Student: The target is a DUF86 domain-containing protein from Sphingomonas: MSSDRVTTRLQDIVDNADWIAEYLGDYDLERFRRDRKTADAVERCLARISEAIVQIGPEEATRVGIVLPWHDVRSLGNRLRHEYRRINRSMIFETARNDIPALRQTALKALEN

The starting design is a 64-residue minibinder: MSEELREEFEEIGKKLVRRYFRLLAKFLEALASQGDKEEMKKIAEEFEELAEDYEEYEKKKEEA

Predicted starting complex, target first:
């Protein structure tokens, strides 16, 4: 039951990371800045990845006897997402290009175990 | 707010967002490797520090 939910969330992370890579393609920052539709799609994928991890956390952390302040982590994530929706697209681009590939590999590795 | 100050806040905000996703990745990696309690406690402390830095950033940006 809980492993099915965790597996689904891990797959969501991989899928959205793959969509980010597809949408970005060979874009540089300047092209990304001019393309609102692509930027909005990438931002949506980032939000889905963040939420998937926040949903995994409470169930898995409880299993190992570790308690994180998940409500506060989710609240911080929501505040930061509002912030980068207001800031220019370079913030979205840098996160998507530089940080998401490693996160994808971690999720993929977790799915294989 | 001057253009120079606005650009400074944008760079800080970018770093805060990247820290958030890096912490999420560290958490996921710790879970995948069945990380110990000390690693998770450190990650929790880093999330709290990020929240404090974000609140300071928001306050300074509002004052400017």
């Amino acid at each position: 039951m809980s492993s099915d939910r965790v597996t689904t969330r891990l797959q969501d992370i991989v899928d959205n990371a793959d969509w980010i890579a597809e949408y970005l393609g060979d874009y540089d920052l300047e092209r990304f800045r001019r393309d609102r539709k692509t930027a909005d799609a990438v931002e949506r994928c980032l939000a889905r990845i963040s939420e998937a991890i926040v949903q995994i956390g409470p169930e898995e952390a409880t299993r190992v006897g570790i308690v994180l302040p998940w409500h506060d982590v989710r609240s911080l994530g929501n505040r930061l997402r509002h912030e980068y929706r207001r800031i220019n697209r370079s913030m979205i681009f840098e996160t998507a290009r530089n940080d998401i590939p490693a996160l994808r590999q971690t999720a993929l590795k977790a799915l294989e175990n | 707010m001057s253009e120079e100050l606005r650009e400074e806040f944008e760079e800080i905000g970018k770093k805060l967002v990247r820290r958030y996703f890096r912490l999420l990745a560290k958490f996921l990696e710790a879970l995948a490797s069945q990380g110990d309690k000390e690693e998770m406690k450190k990650i929790a402390e880093e999330f709290e520090e990020l929240a404090e830095d974000y609140e300071e950033y928001e306050k300074k940006k509002e004052e400017a």

How does it sit?

Tutor: Both its helices meet the target. In the first, Phe21, Leu24 and Phe27 cover a largely nonpolar surface, while Lys14, Arg18 and Arg22 pair with acidic target residues. The second lies along target Val73, Leu76 and Glu83. All structures and binding effects here are model predictions, so experiments might show otherwise.

Student: Binder Arg18 forms salt bridges with target Glu94 and Asp99, and binder Leu28 touches target Thr106. How does R18Q/L28Y look for binding?

Tutor: Very poor; predicted binding deteriorates sharply. No reliable pose emerges, and this step cannot separate the lost charge from the added bulk.

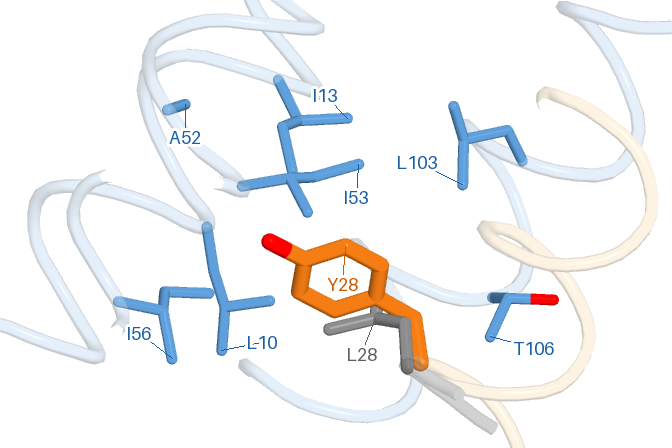
L28Y, with the old side chain gray, the new one orange, and target residues including Ile13, Leu103 and Thr106 blue. Dashes in these pictures mark polar contacts in a single prediction; the description keeps to bonds found in a majority of the models.

Student: Binder Lys14 lies against target Met91 and pairs with Glu94. Would you expect K14Y to help engagement?

Tutor: No, it should hinder it. Tyrosine touches both residues, but the salt bridge goes, as does binder Glu10's hydrogen bond to target Asn88. A large ring may fit awkwardly here.

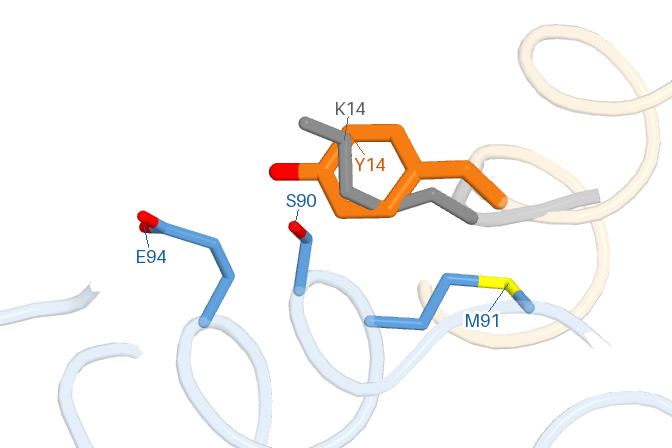
K14Y beside target Ser90, Met91 and Glu94.

Student: Binder Leu24 rests on target Ser50 and Ile53. Can L24Y out-bind the running best?

Tutor: No, it is predicted to fall short. Tyrosine keeps only Ile53, which binder Phe27 stops touching, suggesting that the ring disturbs neighboring packing.

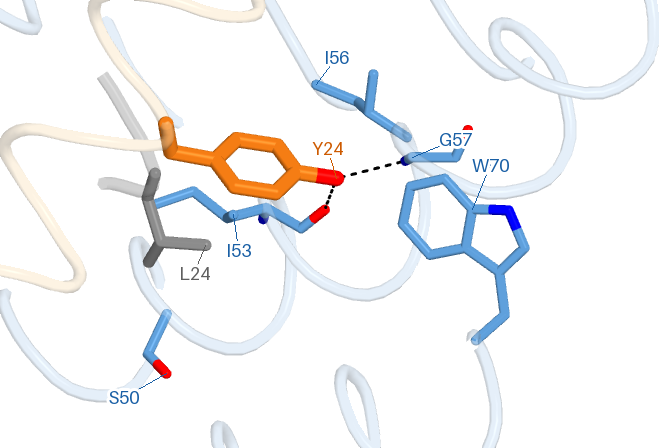
L24Y with target Ser50, Ile53 and Trp70.

Student: Binder Arg22 forms a salt bridge with target Asp99. Would ordering R22K give me a better binder?

Tutor: No, an equivalent one, by prediction. Lysine stays positive but only grazes Asp99, so that bridge probably contributes little.

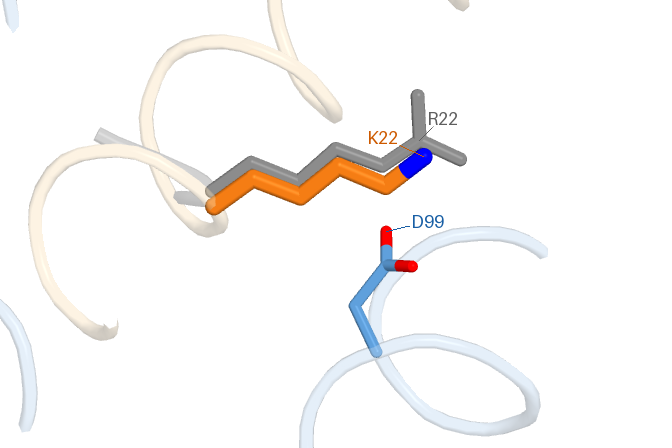
R22K near target Asp99.

Student: Returning to binder Leu28, against target Thr106, how does L28A look?

Tutor: Poor; modelled binding deteriorates. Alanine still reaches Thr106, but its methyl group probably leaves nonpolar space unfilled.

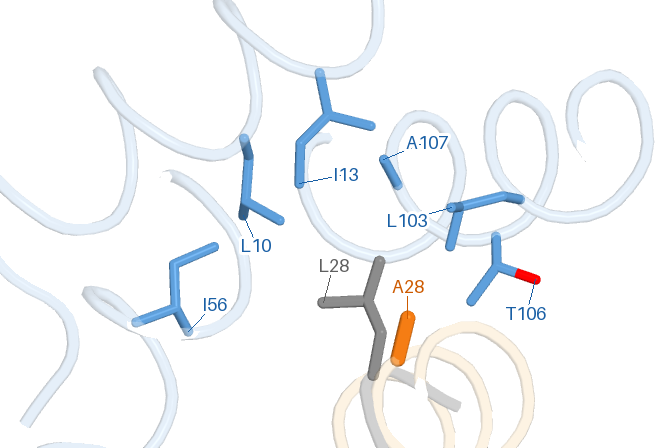
L28A among target Ile13, Leu103 and Thr106.

Student: Binder Ala25 touches target Leu103. Would you expect A25P to help?

Tutor: No, it should hinder engagement. The Leu103 contact survives, but proline lacks the backbone hydrogen that helices use for bonding and may distort the first helix.

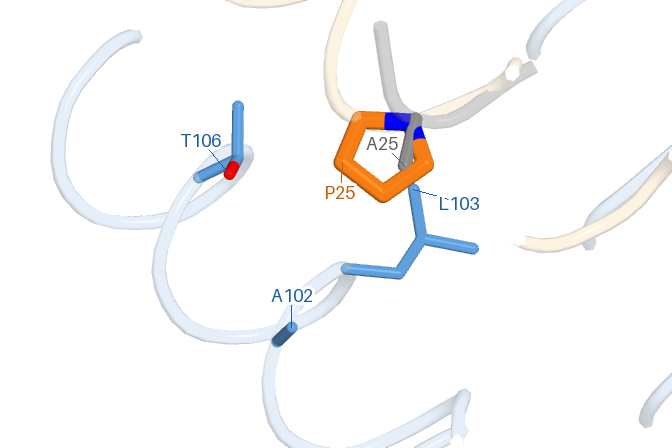
A25P beside target Ala102, Leu103 and Thr106.

Student: Binder Phe21 nestles among target Leu46, Ser50, Thr95 and Ile100. Can F21T out-bind the running best?

Tutor: No, its computed binding falls short. Threonine only brushes target Tyr84, Thr95 and Asp99, and is probably too small and polar to fill the ring's pocket.

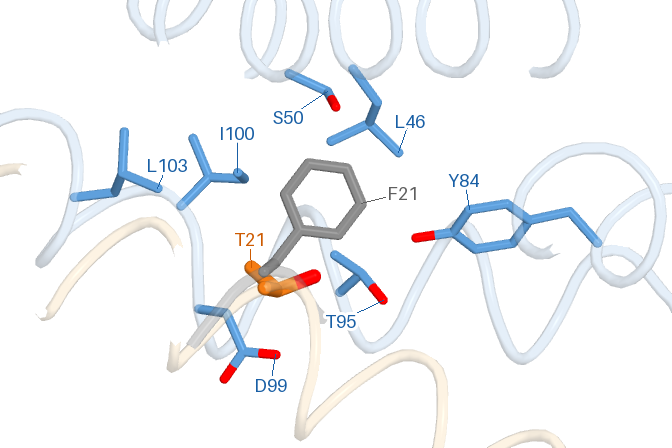
F21T among target Leu46, Tyr84, Thr95 and Ile100.

Student: Back at binder Ala25, beside target Leu103, would ordering A25Y give me a better binder?

Tutor: No, a worse one is predicted. Tyrosine adds target Ala102 and Thr106, but binder Phe21 loses target Leu46 and binder Phe27 loses target Leu68. Its bulk may prop the helix away.

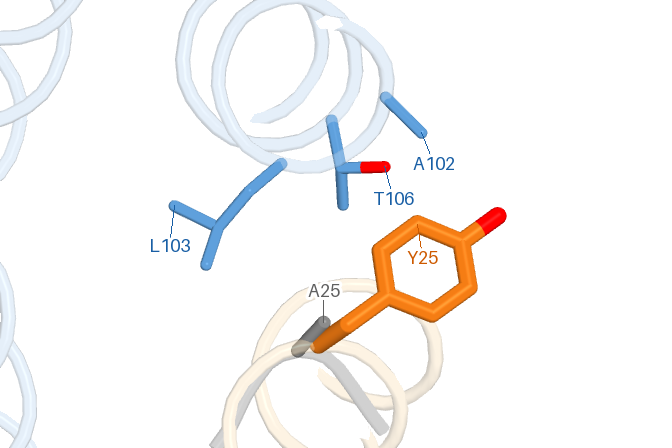
A25Y with target Ala102, Leu103 and Thr106.

Student: How does K14W look, replacing the binder lysine that meets target Met91 and Glu94?

Tutor: Poor; predicted binding weakens. Tryptophan touches target Ile87 and Met91 but gives up Glu94. As with tyrosine, binder Glu10 loses its hydrogen bond, again suggesting an awkward ring.

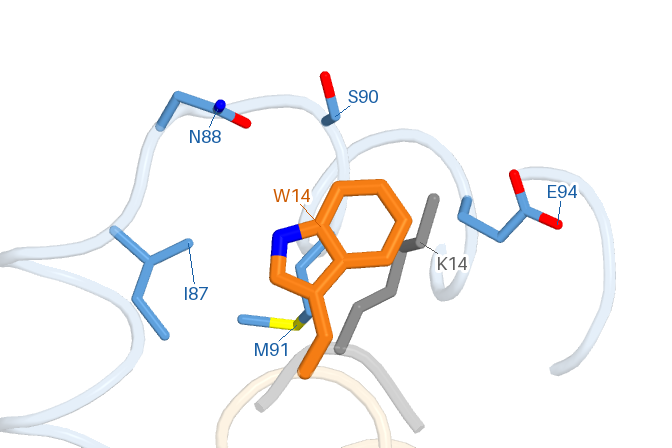
K14W near target Ile87, Met91 and Glu94.

Student: Binder Leu16 has no consistent target contact. Would you expect L16M to help?

Tutor: No, modelled engagement seems unaffected. Methionine just skims target Leu80, probably too lightly to matter.

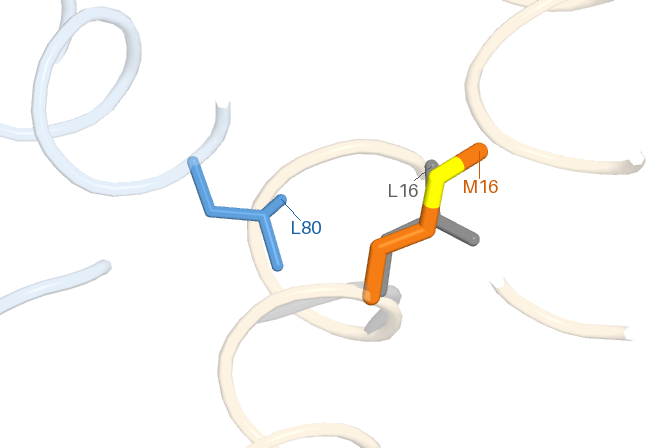
L16M beside target Leu80.

Student: Can L28F, replacing the binder leucine against target Thr106, out-bind the running best?

Tutor: No, it is predicted to fall far short. Without a dependable pose, contacts cannot explain why, though the rigid ring may not fit where leucine does.

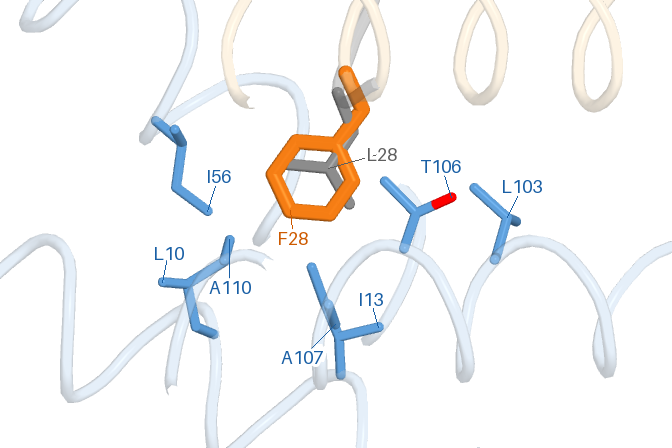
L28F among target Ile13, Leu103 and Thr106.

Student: The running best is still the start, with Lys14 against target Met91 and Glu94. Would ordering K14V give me a better binder?

Tutor: Yes, a better one is predicted, and K14V carries forward. Valine touches target Ser90, Met91 and Glu94, while binder Glu10 gains a salt bridge to target Arg33 and a hydrogen bond to Ser90. A compact side chain apparently fits better than the rings, and lysine's salt bridge is dispensable.

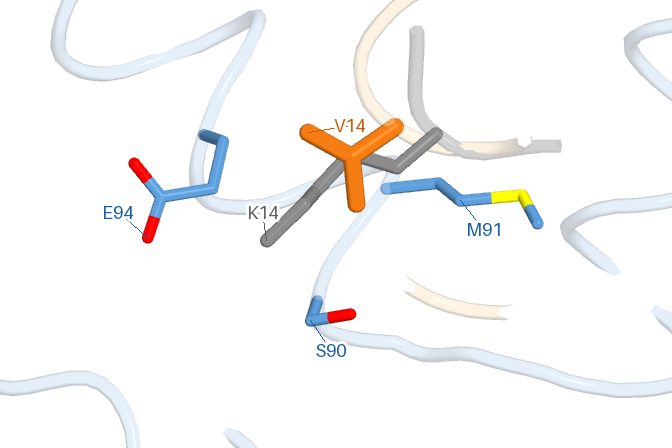
K14V with target Ser90, Met91 and Glu94.

Student: Binder Phe27 touches target Ile53, Gly57, Leu68 and Trp70, while Met40, on the binder's second helix, touches target Ile66. How does F27M/M40Y look?

Tutor: Unremarkable, with predicted binding about unchanged, so neither change stays. Methionine keeps only Ile53 and Trp70, while tyrosine spreads over target Glu60, Val64, Ile66 and Leu68. A loss and a gain may cancel, but neither is isolated.

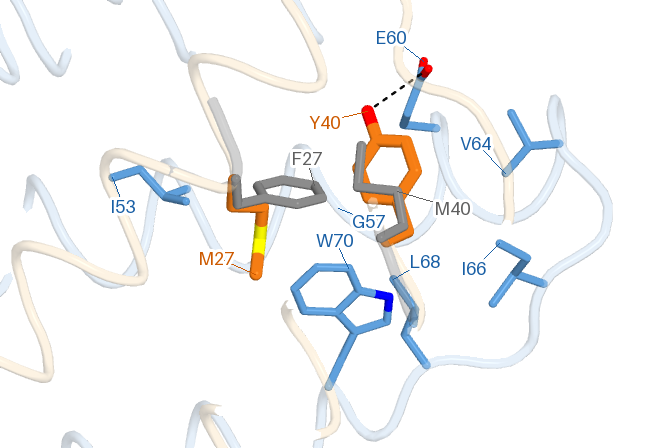
F27M/M40Y with target Ile53, Glu60, Ile66 and Trp70.

Student: Binder Phe21 sits among target Leu46, Ser50, Thr95 and Ile100, and binder Leu31 touches target Glu60. Would you expect F21W/L31H to help?

Tutor: Yes, it should help, and both join K14V in the running best. Tryptophan keeps those pocket contacts, adds target Ile49 and Leu103, and hydrogen-bonds to Tyr84. Histidine touches target Ile56 and hydrogen-bonds to Glu60. Both rings combine packing surface with a polar nitrogen, so either or both could be responsible.

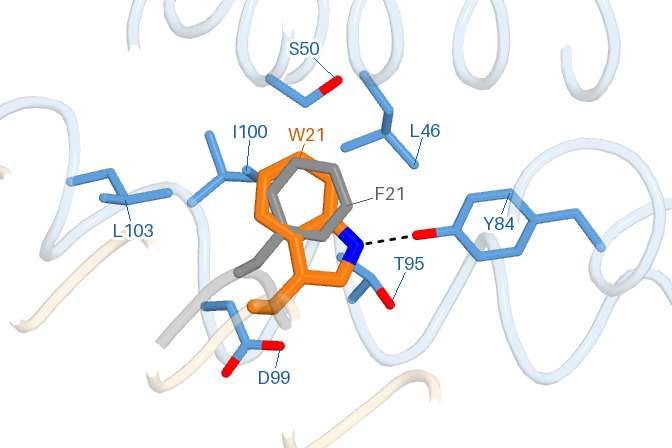
F21W among target Leu46, Tyr84, Ile100 and Leu103.

Student: Binder Tyr57 leans on target Glu83 and hydrogen-bonds to it. Can Y57F out-bind the running best?

Tutor: No, the prediction is a tie, so tyrosine stays. Phenylalanine lacks the hydroxyl and only grazes target Glu83 and Tyr84, suggesting that this bond adds little.

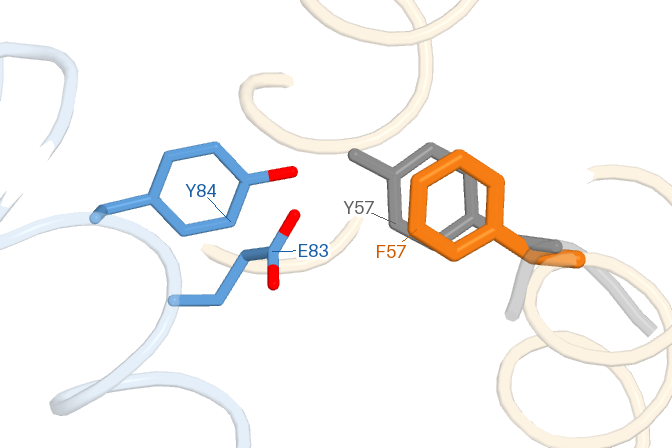
Y57F near target Glu83 and Tyr84.

Student: Binder Ala51, in the second helix, scarcely reaches target Leu76. Would ordering A51I give me a better binder?

Tutor: Yes, by prediction, and it is kept. Isoleucine rests against target Asp72, Val73 and Leu76, probably filling a largely nonpolar gap that alanine leaves open.

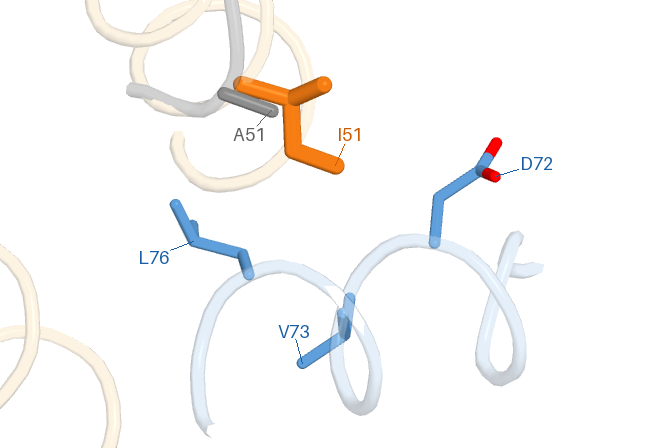
A51I beside target Asp72, Val73 and Leu76.

Student: Binder Leu24 still rests on target Ser50 and Ile53. How does L24F look?

Tutor: Very poor; computed binding drops steeply. Phenylalanine adds target Val54 and Val73, but binder Leu28 loses target Ile53 and binder Val14 loses target Ile87. Like tyrosine here, the ring probably unsettles packing elsewhere.

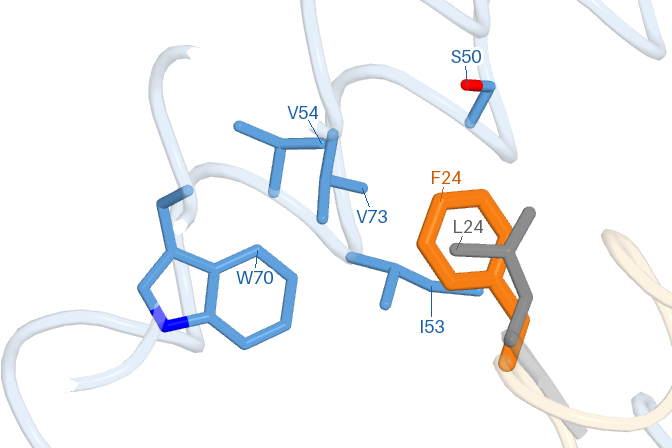
L24F among target Ser50, Ile53, Val54 and Val73.

Student: Which design is best overall?

Tutor: The one carrying K14V/F21W/L31H/A51I, predicted to bind far better than the start: MSEELREEFEEIGVKLVRRYWRLLAKFLEAHASQGDKEEMKKIAEEFEELIEDYEEYEKKKEEA

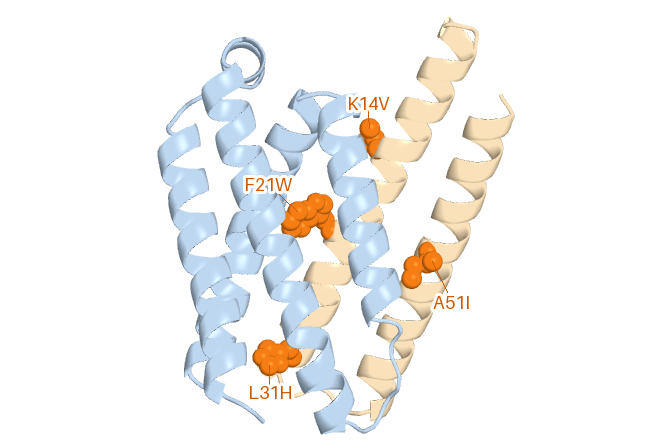
The final complex, with the target pale blue, the binder pale orange and the K14V/F21W/L31H/A51I side chains as orange spheres.

Student: What does this target want from a binder?

Tutor: The predictions favor nonpolar packing sized to each site. On the binder's first helix, that means compact valine at 14, a large aromatic at 21, small alanine at 25, and leucines at 24 and 28, around target Ile53 and Leu103. Trp21 and His31 are favored as a pair, adding hydrogen bonds to target Tyr84 and Glu60. On the second helix, isoleucine at 51 covers target Val73 and Leu76.

The binder's salt bridges from 14 and 22 and its hydroxyl at 57 appear dispensable. The predictions argue against aromatic rings at binder positions 14, 24, 25 and 28, small residues at 21 or 28, and proline at 25. Extra contacts at one position can come at the cost of its neighbors' fit.